# Nanobody design against an ABM domain-containing protein

Target (ABM domain-containing protein, possibly a single domain of it): MIRFRVGEAVQREFGPRLAAAVEVLSRQKGFVAARTGRNVDDPELLALTMEWENVGSYRRALSPFEVKMAAVPLLSEAIDEPTAYESFEAAHLP

Starting nanobody (numbered sequentially, not by an antibody scheme): QVQLVESGGGLVQAGGSLRLSCAASGSISDDYLWGWYRQAPGKQRELVATIDSGGRILYADSVKGRFTISRDNAKNTVYLQMNSLKPEDTAVYYCRHIDINRPGIPGYWGQGTQVTVSS

Here is the predicted structure of the unmutated complex.
């Protein structure tokens, strides 16, 4: 889950950038799905969720030059927080 | 953490040249983007030139043939050689380093250096 703080005045310009980044990432090996969302209580808070076959697939997807040009600069604008999660079954938590 | 120290900006006549430098301190990974952006008054910040860890380079169309980005790995420094400067190149130039190998893909900005090209 990757969150962005985007002022309402610039969201029209941000949206196409986000779409282009997802498009390039969606062509990479191991990509499963992506979703975009806006926080209902804070309209400047946007989210990109992506599903990959594994963390390694996501990390390798960032190395091609096409992805570095089209997606990496946008991803680096995200809120500085942990963004990578692995799946687990809730019954396995203590 | 990466800190970026920019230098080389100033006032120059049209047709002149300037060389910008951006030195990085701290730990730099082996997979990154490093480059220059600029922002003119009333305009959005735009990419000027970028180089990746493998030495691959992209230039904005407006600067191709006039600007050259280069890297000195021993000094952890990236340079922007700006030749044949035009008044439309007047902007604040920002260095940016993006560390692809670190969690969160952290991006760092320099504080910017003013380039002013007079006619």
């Amino acid at each position: 889950m990757i969150r962005f703080r985007v002022g309402e005045a610039v969201q029209r310009e941000f949206g196409p950038r986000l779409a282009a980044a997802v498009e390039v990432l969606s062509r990479q090996k191991g990509f499963v799905a992506a979703r975009t969302g806006r926080n209902v209580d804070d309209p400047e808070l946007l989210a990109l969720t992506m599903e990959w076959e594994n963390v390694g697939s996501y990390r390798r997807a960032l190395s091609p030059f096409e992805v570095k040009m089209a997606a990496v600069p946008l991803l680096s604008e995200a809120i500085d927080e942990p963004t990578a999660y692995e799946s687990f079954e809730a019954a396995h938590l203590p | 953490q990466v800190q970026l120290v920019e230098s080389g900006g100033g006032l120059v006549q049209a047709g002149g040249s300037l060389r910008l430098s951006c030195a990085a301190s701290g730990s730099i990974s082996d997979d990154y983007l490093w480059g220059w952006y600029r922002q003119a008054p009333g305009k959005q910040r735009e990419l000027v030139a970028t180089i990746d860890s493998g030495g691959r380079i992209l230039y904005a169309d407006s600067v191709k043939g006039r600007f050259t980005i280069s890297r000195d790995n021993a000094k952890n420094t990236v340079y922007l050689q700006m030749n044949s400067l035009k008044p439309e190149d007047t902007a604040v130039y920002y260095c940016r380093h993006i560390d692809i190998n670190r969690p969160g893909i952290p991006g760092y900005w320099g504080q910017g250096t003013q380039v002013t090209v007079s006619s």

All structures and binding effects described here were computed, not measured.

## CDR2 and CDR1 at the F65–K68 helix

The first candidate changed S to N at position 53 in the binder's CDR2, where the serine only grazed the target's K68. Predicted binding stayed about level, and the starting sequence remained the working design. N53 hydrogen-bonded to K68, but the binder's D52 stopped packing against that lysine, so gain and loss may have cancelled.

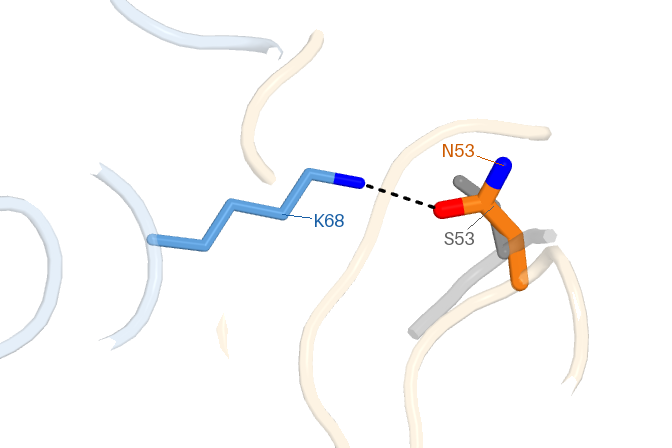
S to N at position 53 beside the target's K68, with the old side chain in gray, the new one in orange and target residues in blue. Dashes in these pictures mark polar contacts in a single prediction; only those that persist from model to model count as bonds in the text.

Next came D to S at position 52. The aspartate lay against the target's F65 and K68 and formed a salt bridge with the lysine. This mutation was predicted to diminish binding sharply and was dropped. The complex could not be modelled reliably, but a short, neutral serine cannot form a salt bridge, which suggested that the charge pair helped anchor CDR2.

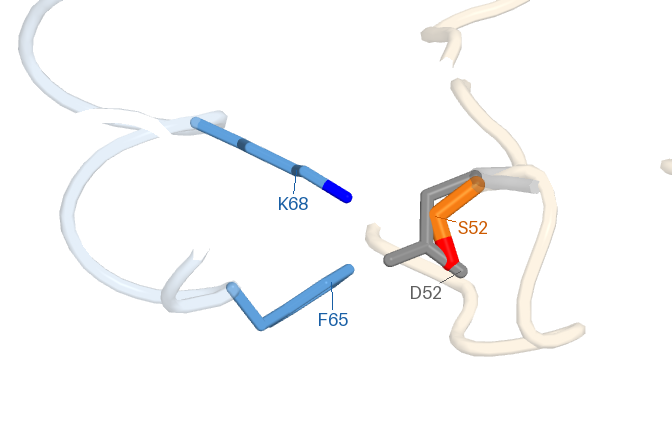
D to S at position 52, with the target's F65 and K68.

R to M at position 56 replaced an arginine that hydrogen-bonded to the backbone of the target's S63, rested on F65 and sat near the like charge of K68. Little change in binding was expected, so the arginine stayed. Methionine kept the F65 contact, and the binder's S53 gained a hydrogen bond to K68. Relief from charge repulsion may have offset the lost backbone bond.

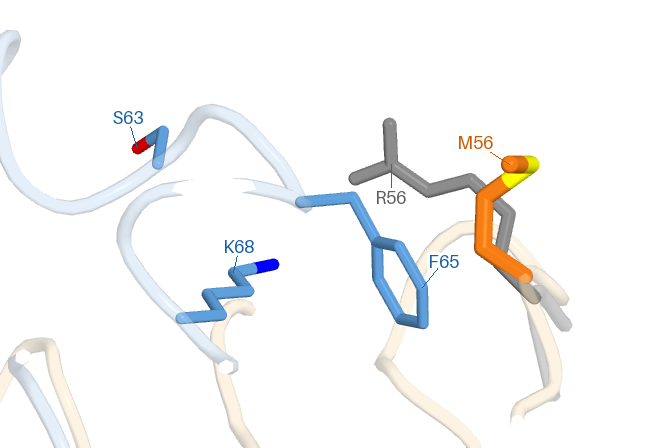
R to M at position 56, with the target's S63, F65 and K68.

The same arginine was then exchanged for an aromatic residue, R to Y at position 56. This too was predicted to leave binding much as it was, and it was not adopted. Tyrosine lay against the target's F65, the binder's S53 again bonded to K68, and its L33 lost contact with V72. Position 56 seemed to accept quite different side chains that could reach F65.

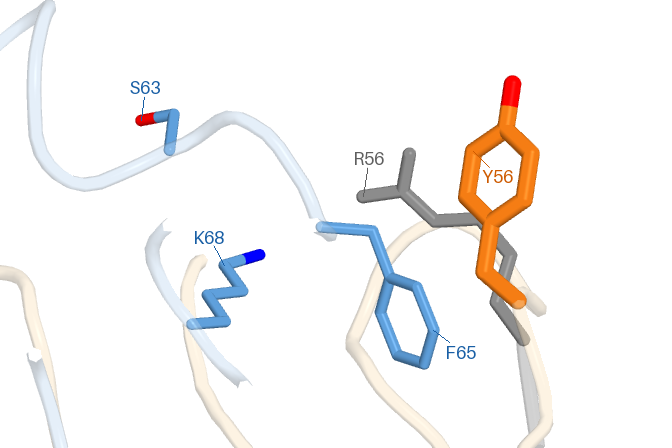
R to Y at position 56, with the target's S63, F65 and K68.

One candidate combined L to P at position 33 with R to K at position 56. In CDR1, the leucine touched the target's K68, M69, V72 and P73, while the arginine contacted S63 and F65. The pair was expected to hurt and was discarded. No dependable placement emerged. Given the tolerance at position 56, proline was the likelier cause, since it shortens the side chain and constrains the backbone, but neither mutation was tested alone.

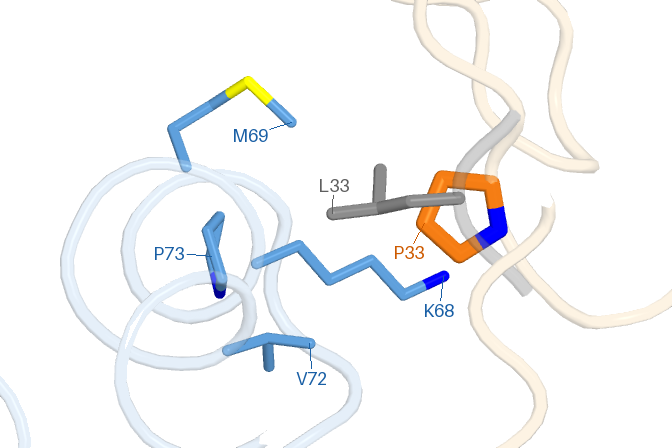
L to P at position 33, overlaid on the working design's pose, with the target's K68, M69, V72 and P73.

L to Y at position 58 altered a CDR2 leucine that leaned on the target's M69. The mutation was predicted to boost binding, and this candidate became the working design. The tyrosine reached F65 as well as M69, probably because its broad ring covered more of that hydrophobic patch.

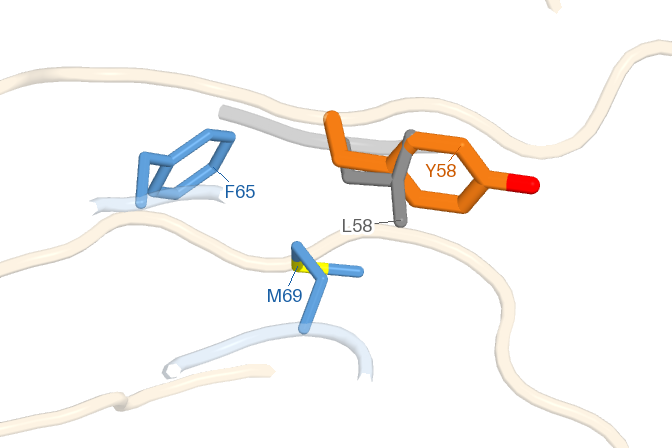
L to Y at binder position 58, with the target's F65 and M69.

## CDR3 near R59 and D80

In CDR3, R to G at position 102 was paired with G to H at position 104. The arginine had only brushed the target's R59, and the glycine its L75. The result was expected to be a stronger binder, and both mutations were carried forward. H104 nestled against the target's D80 and hydrogen-bonded to it, while G102 lightly touched R59 and L62. The binder's P103 gained contacts with the target's Y58 and R59, and framework residue Q44 recovered a hydrogen bond to E13 seen in the starting design. Removing a positive charge near R59 and giving D80 a partner could each have contributed.

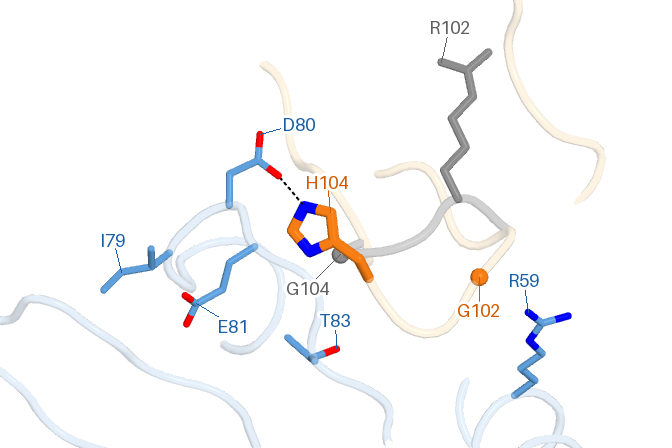
G to H at position 104 and R to G at position 102, with target residues including R59 and D80.

## Contacts from L62 to S76

R to S at position 96 came together with I to R at position 100. The arginine hydrogen-bonded to the target's S76 and the backbone of P73, and the isoleucine sat against L62, K68 and V72. A far weaker binder was expected, so neither was kept. The model gave no trustworthy arrangement. Serine may have been too short for the hydrogen bonds, and a new arginine would plausibly suit neither the hydrophobic surface nor nearby K68.

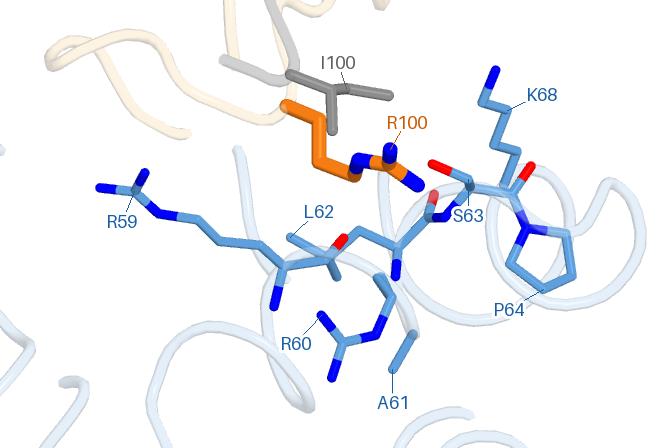
I to R at position 100, overlaid on the working design's pose, with target residues including L62 and K68.

Another candidate carried D to N at position 31 and I to L at position 105. The aspartate made a salt bridge with the target's K68 and a hydrogen bond to S63, and the isoleucine contacted V72 and L75. Together they were predicted to diminish binding greatly and were rejected. The binder's position became uncertain. Losing the charge opposite K68 was a plausible cause, though leucine's different branching could also have spoiled the fit.

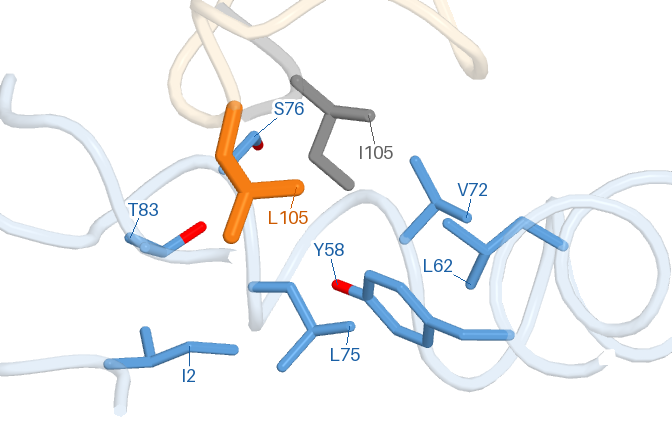
I to L at position 105, with target residues including L62, V72 and L75.

S to Y at position 53 was tried with I to V at position 100. By then the serine hydrogen-bonded to the target's K68, and the isoleucine still met L62, K68 and V72. This combination was expected to hurt badly, and the working design stood. Without a reliable model the cause remained open: tyrosine might have crowded a site that had accepted asparagine, or valine might have left a hydrophobic gap.

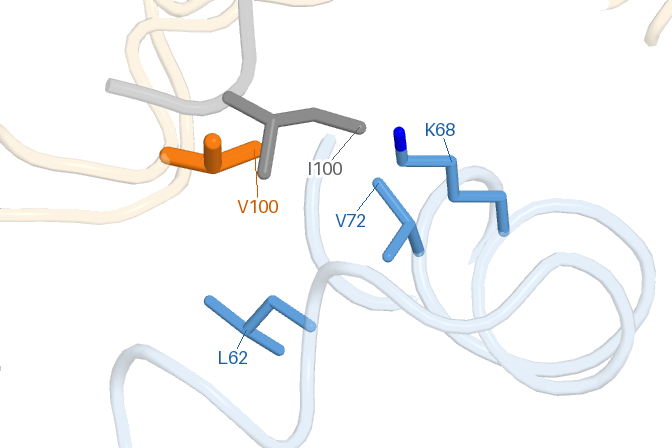
I to V at position 100, with the target's L62, K68 and V72.

## The CDR3 tip

P to V at position 103 replaced a proline touching the target's Y58, R59 and A84. Valine was predicted to boost binding and entered the working design. Of those contacts it kept only Y58, and the binder's D31 lost its hydrogen bond to S63. The contacts therefore did not explain the gain, though release from proline's backbone constraint may have played a part.

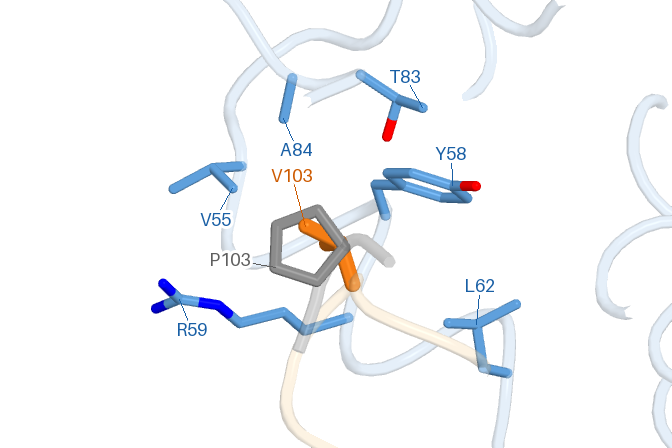
P to V at position 103, with target residues including Y58, R59 and A84.

G to D at position 102 added a side chain where glycine had skimmed the target's R59 and L62. This candidate was expected to be a weaker binder, so glycine stayed. Yet the aspartate lay against R59 and formed a salt bridge with it, and the binder's D31 regained its bond to S63. These gains could not account for the outcome. The loop may have needed glycine's backbone freedom, which would also fit the earlier replacement of arginine here.

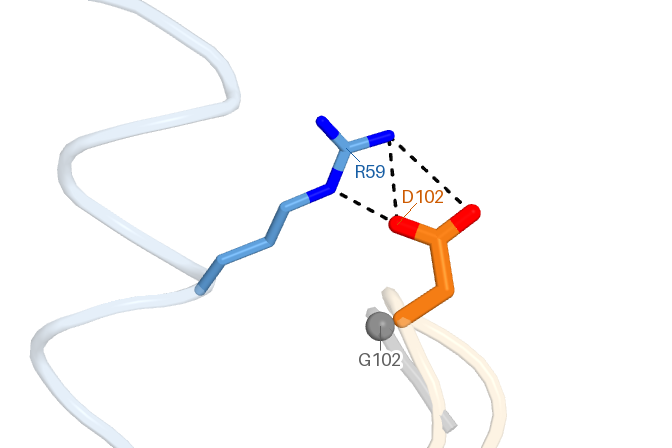
G to D at position 102, with the target's R59.

With P to R at position 106, the residue replaced had only marginal contact with the target's S76. The mutation was expected to help and was carried forward. R106 settled against D80, in a target loop, and made a salt bridge with it, while the binder's V103 picked up R59. The new charge pair apparently outweighed the loss of the binder's H104 bond to D80, its I98 contact with V72 and its I100 contact with K68.

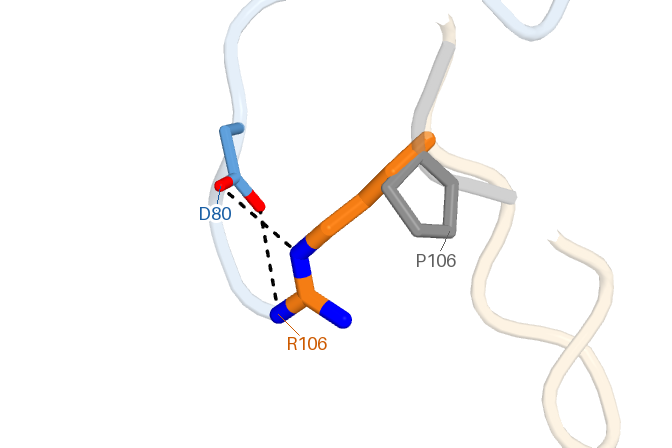
P to R at position 106, with the target's D80.

## Around F65 and K68

D to N at position 52 revisited the aspartate that touched the target's F65 and was salt-bridged to K68. Asparagine was predicted to diminish binding and was not kept. It retained only the F65 contact. The binder's S53 lost its hydrogen bond to K68, and its R56 lost the bond to S63 and moved away from K68. Since asparagine is close to aspartate in size, this result and the serine result both pointed to a need for the negative charge.

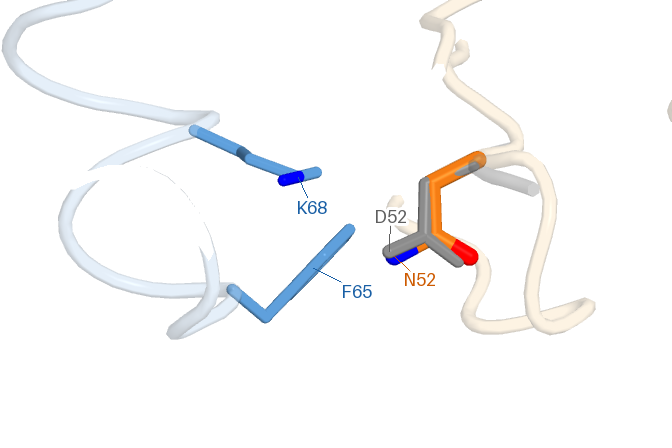
D to N at position 52, with the target's F65 and K68.

Y to F at position 32 removed the hydroxyl from a CDR1 residue in faint contact with the target's K68. No real shift in binding was predicted, and tyrosine was retained. Phenylalanine was just as peripheral, suggesting that the hydroxyl contributed little.

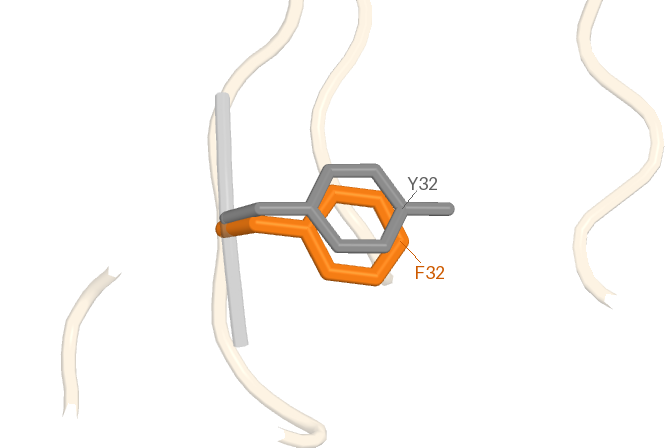
Y to F at position 32, with no target residue close enough to be drawn.

I to M at position 57 changed a CDR2 residue at the fringe of the target's F65. The candidate was expected to bind about as well as the working design and did not replace it. Methionine likewise only grazed F65, which probably explained the indifference, although the binder's H104 regained its hydrogen bond to D80.

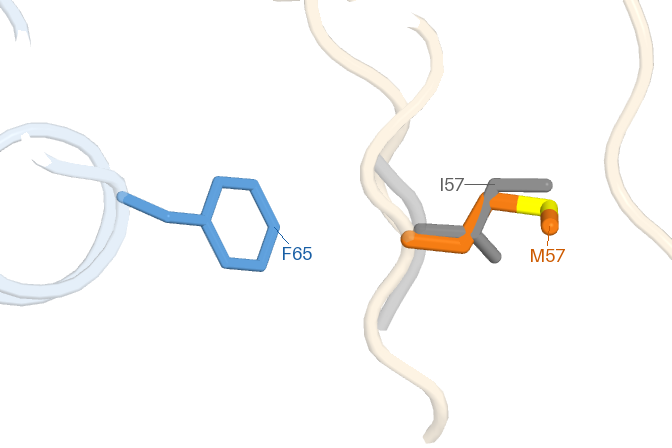
I to M at position 57, with the target's F65.

## What the predictions favored

The best design carried L to Y at position 58, R to G at 102, P to V at 103, G to H at 104 and P to R at 106. It was expected to be a much stronger binder than the starting nanobody, and its interface was modelled with confidence.

Final sequence: QVQLVESGGGLVQAGGSLRLSCAASGSISDDYLWGWYRQAPGKQRELVATIDSGGRIYYADSVKGRFTISRDNAKNTVYLQMNSLKPEDTAVYYCRHIDINGVHIRGYWGQGTQVTVSS

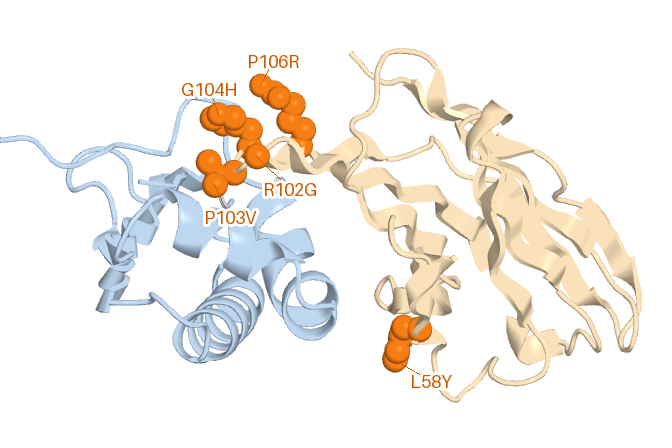
The final complex, with the target in pale blue, the binder in pale orange and side chains that differ from the start as orange spheres.

The predictions favored charged partners for the target's K68 and D80. The binder's D52, joined by D31 and the hydrogen bond from S53, engaged K68, while an arginine at position 106 paired with D80. Hydrophobic cover also counted, most clearly from an aromatic residue at binder position 58 over the target's F65 and M69. The binder's I98, I100 and I105 spanned the target's L62, V72, P73 and L75, with R96 bonded to S76. At the CDR3 tip, glycine at 102 and valine at 103 were preferred, and histidine at 104 was never assessed alone.

Binder positions 32, 56 and 57 tolerated the single mutations tried, with no clear gain. The predictions argued against neutralizing position 52, and against aspartate at 102 despite its salt bridge. They also urged caution at binder positions 31, 33, 96, 100 and 105, and with a bulky residue at 53, although that evidence came only from paired mutations.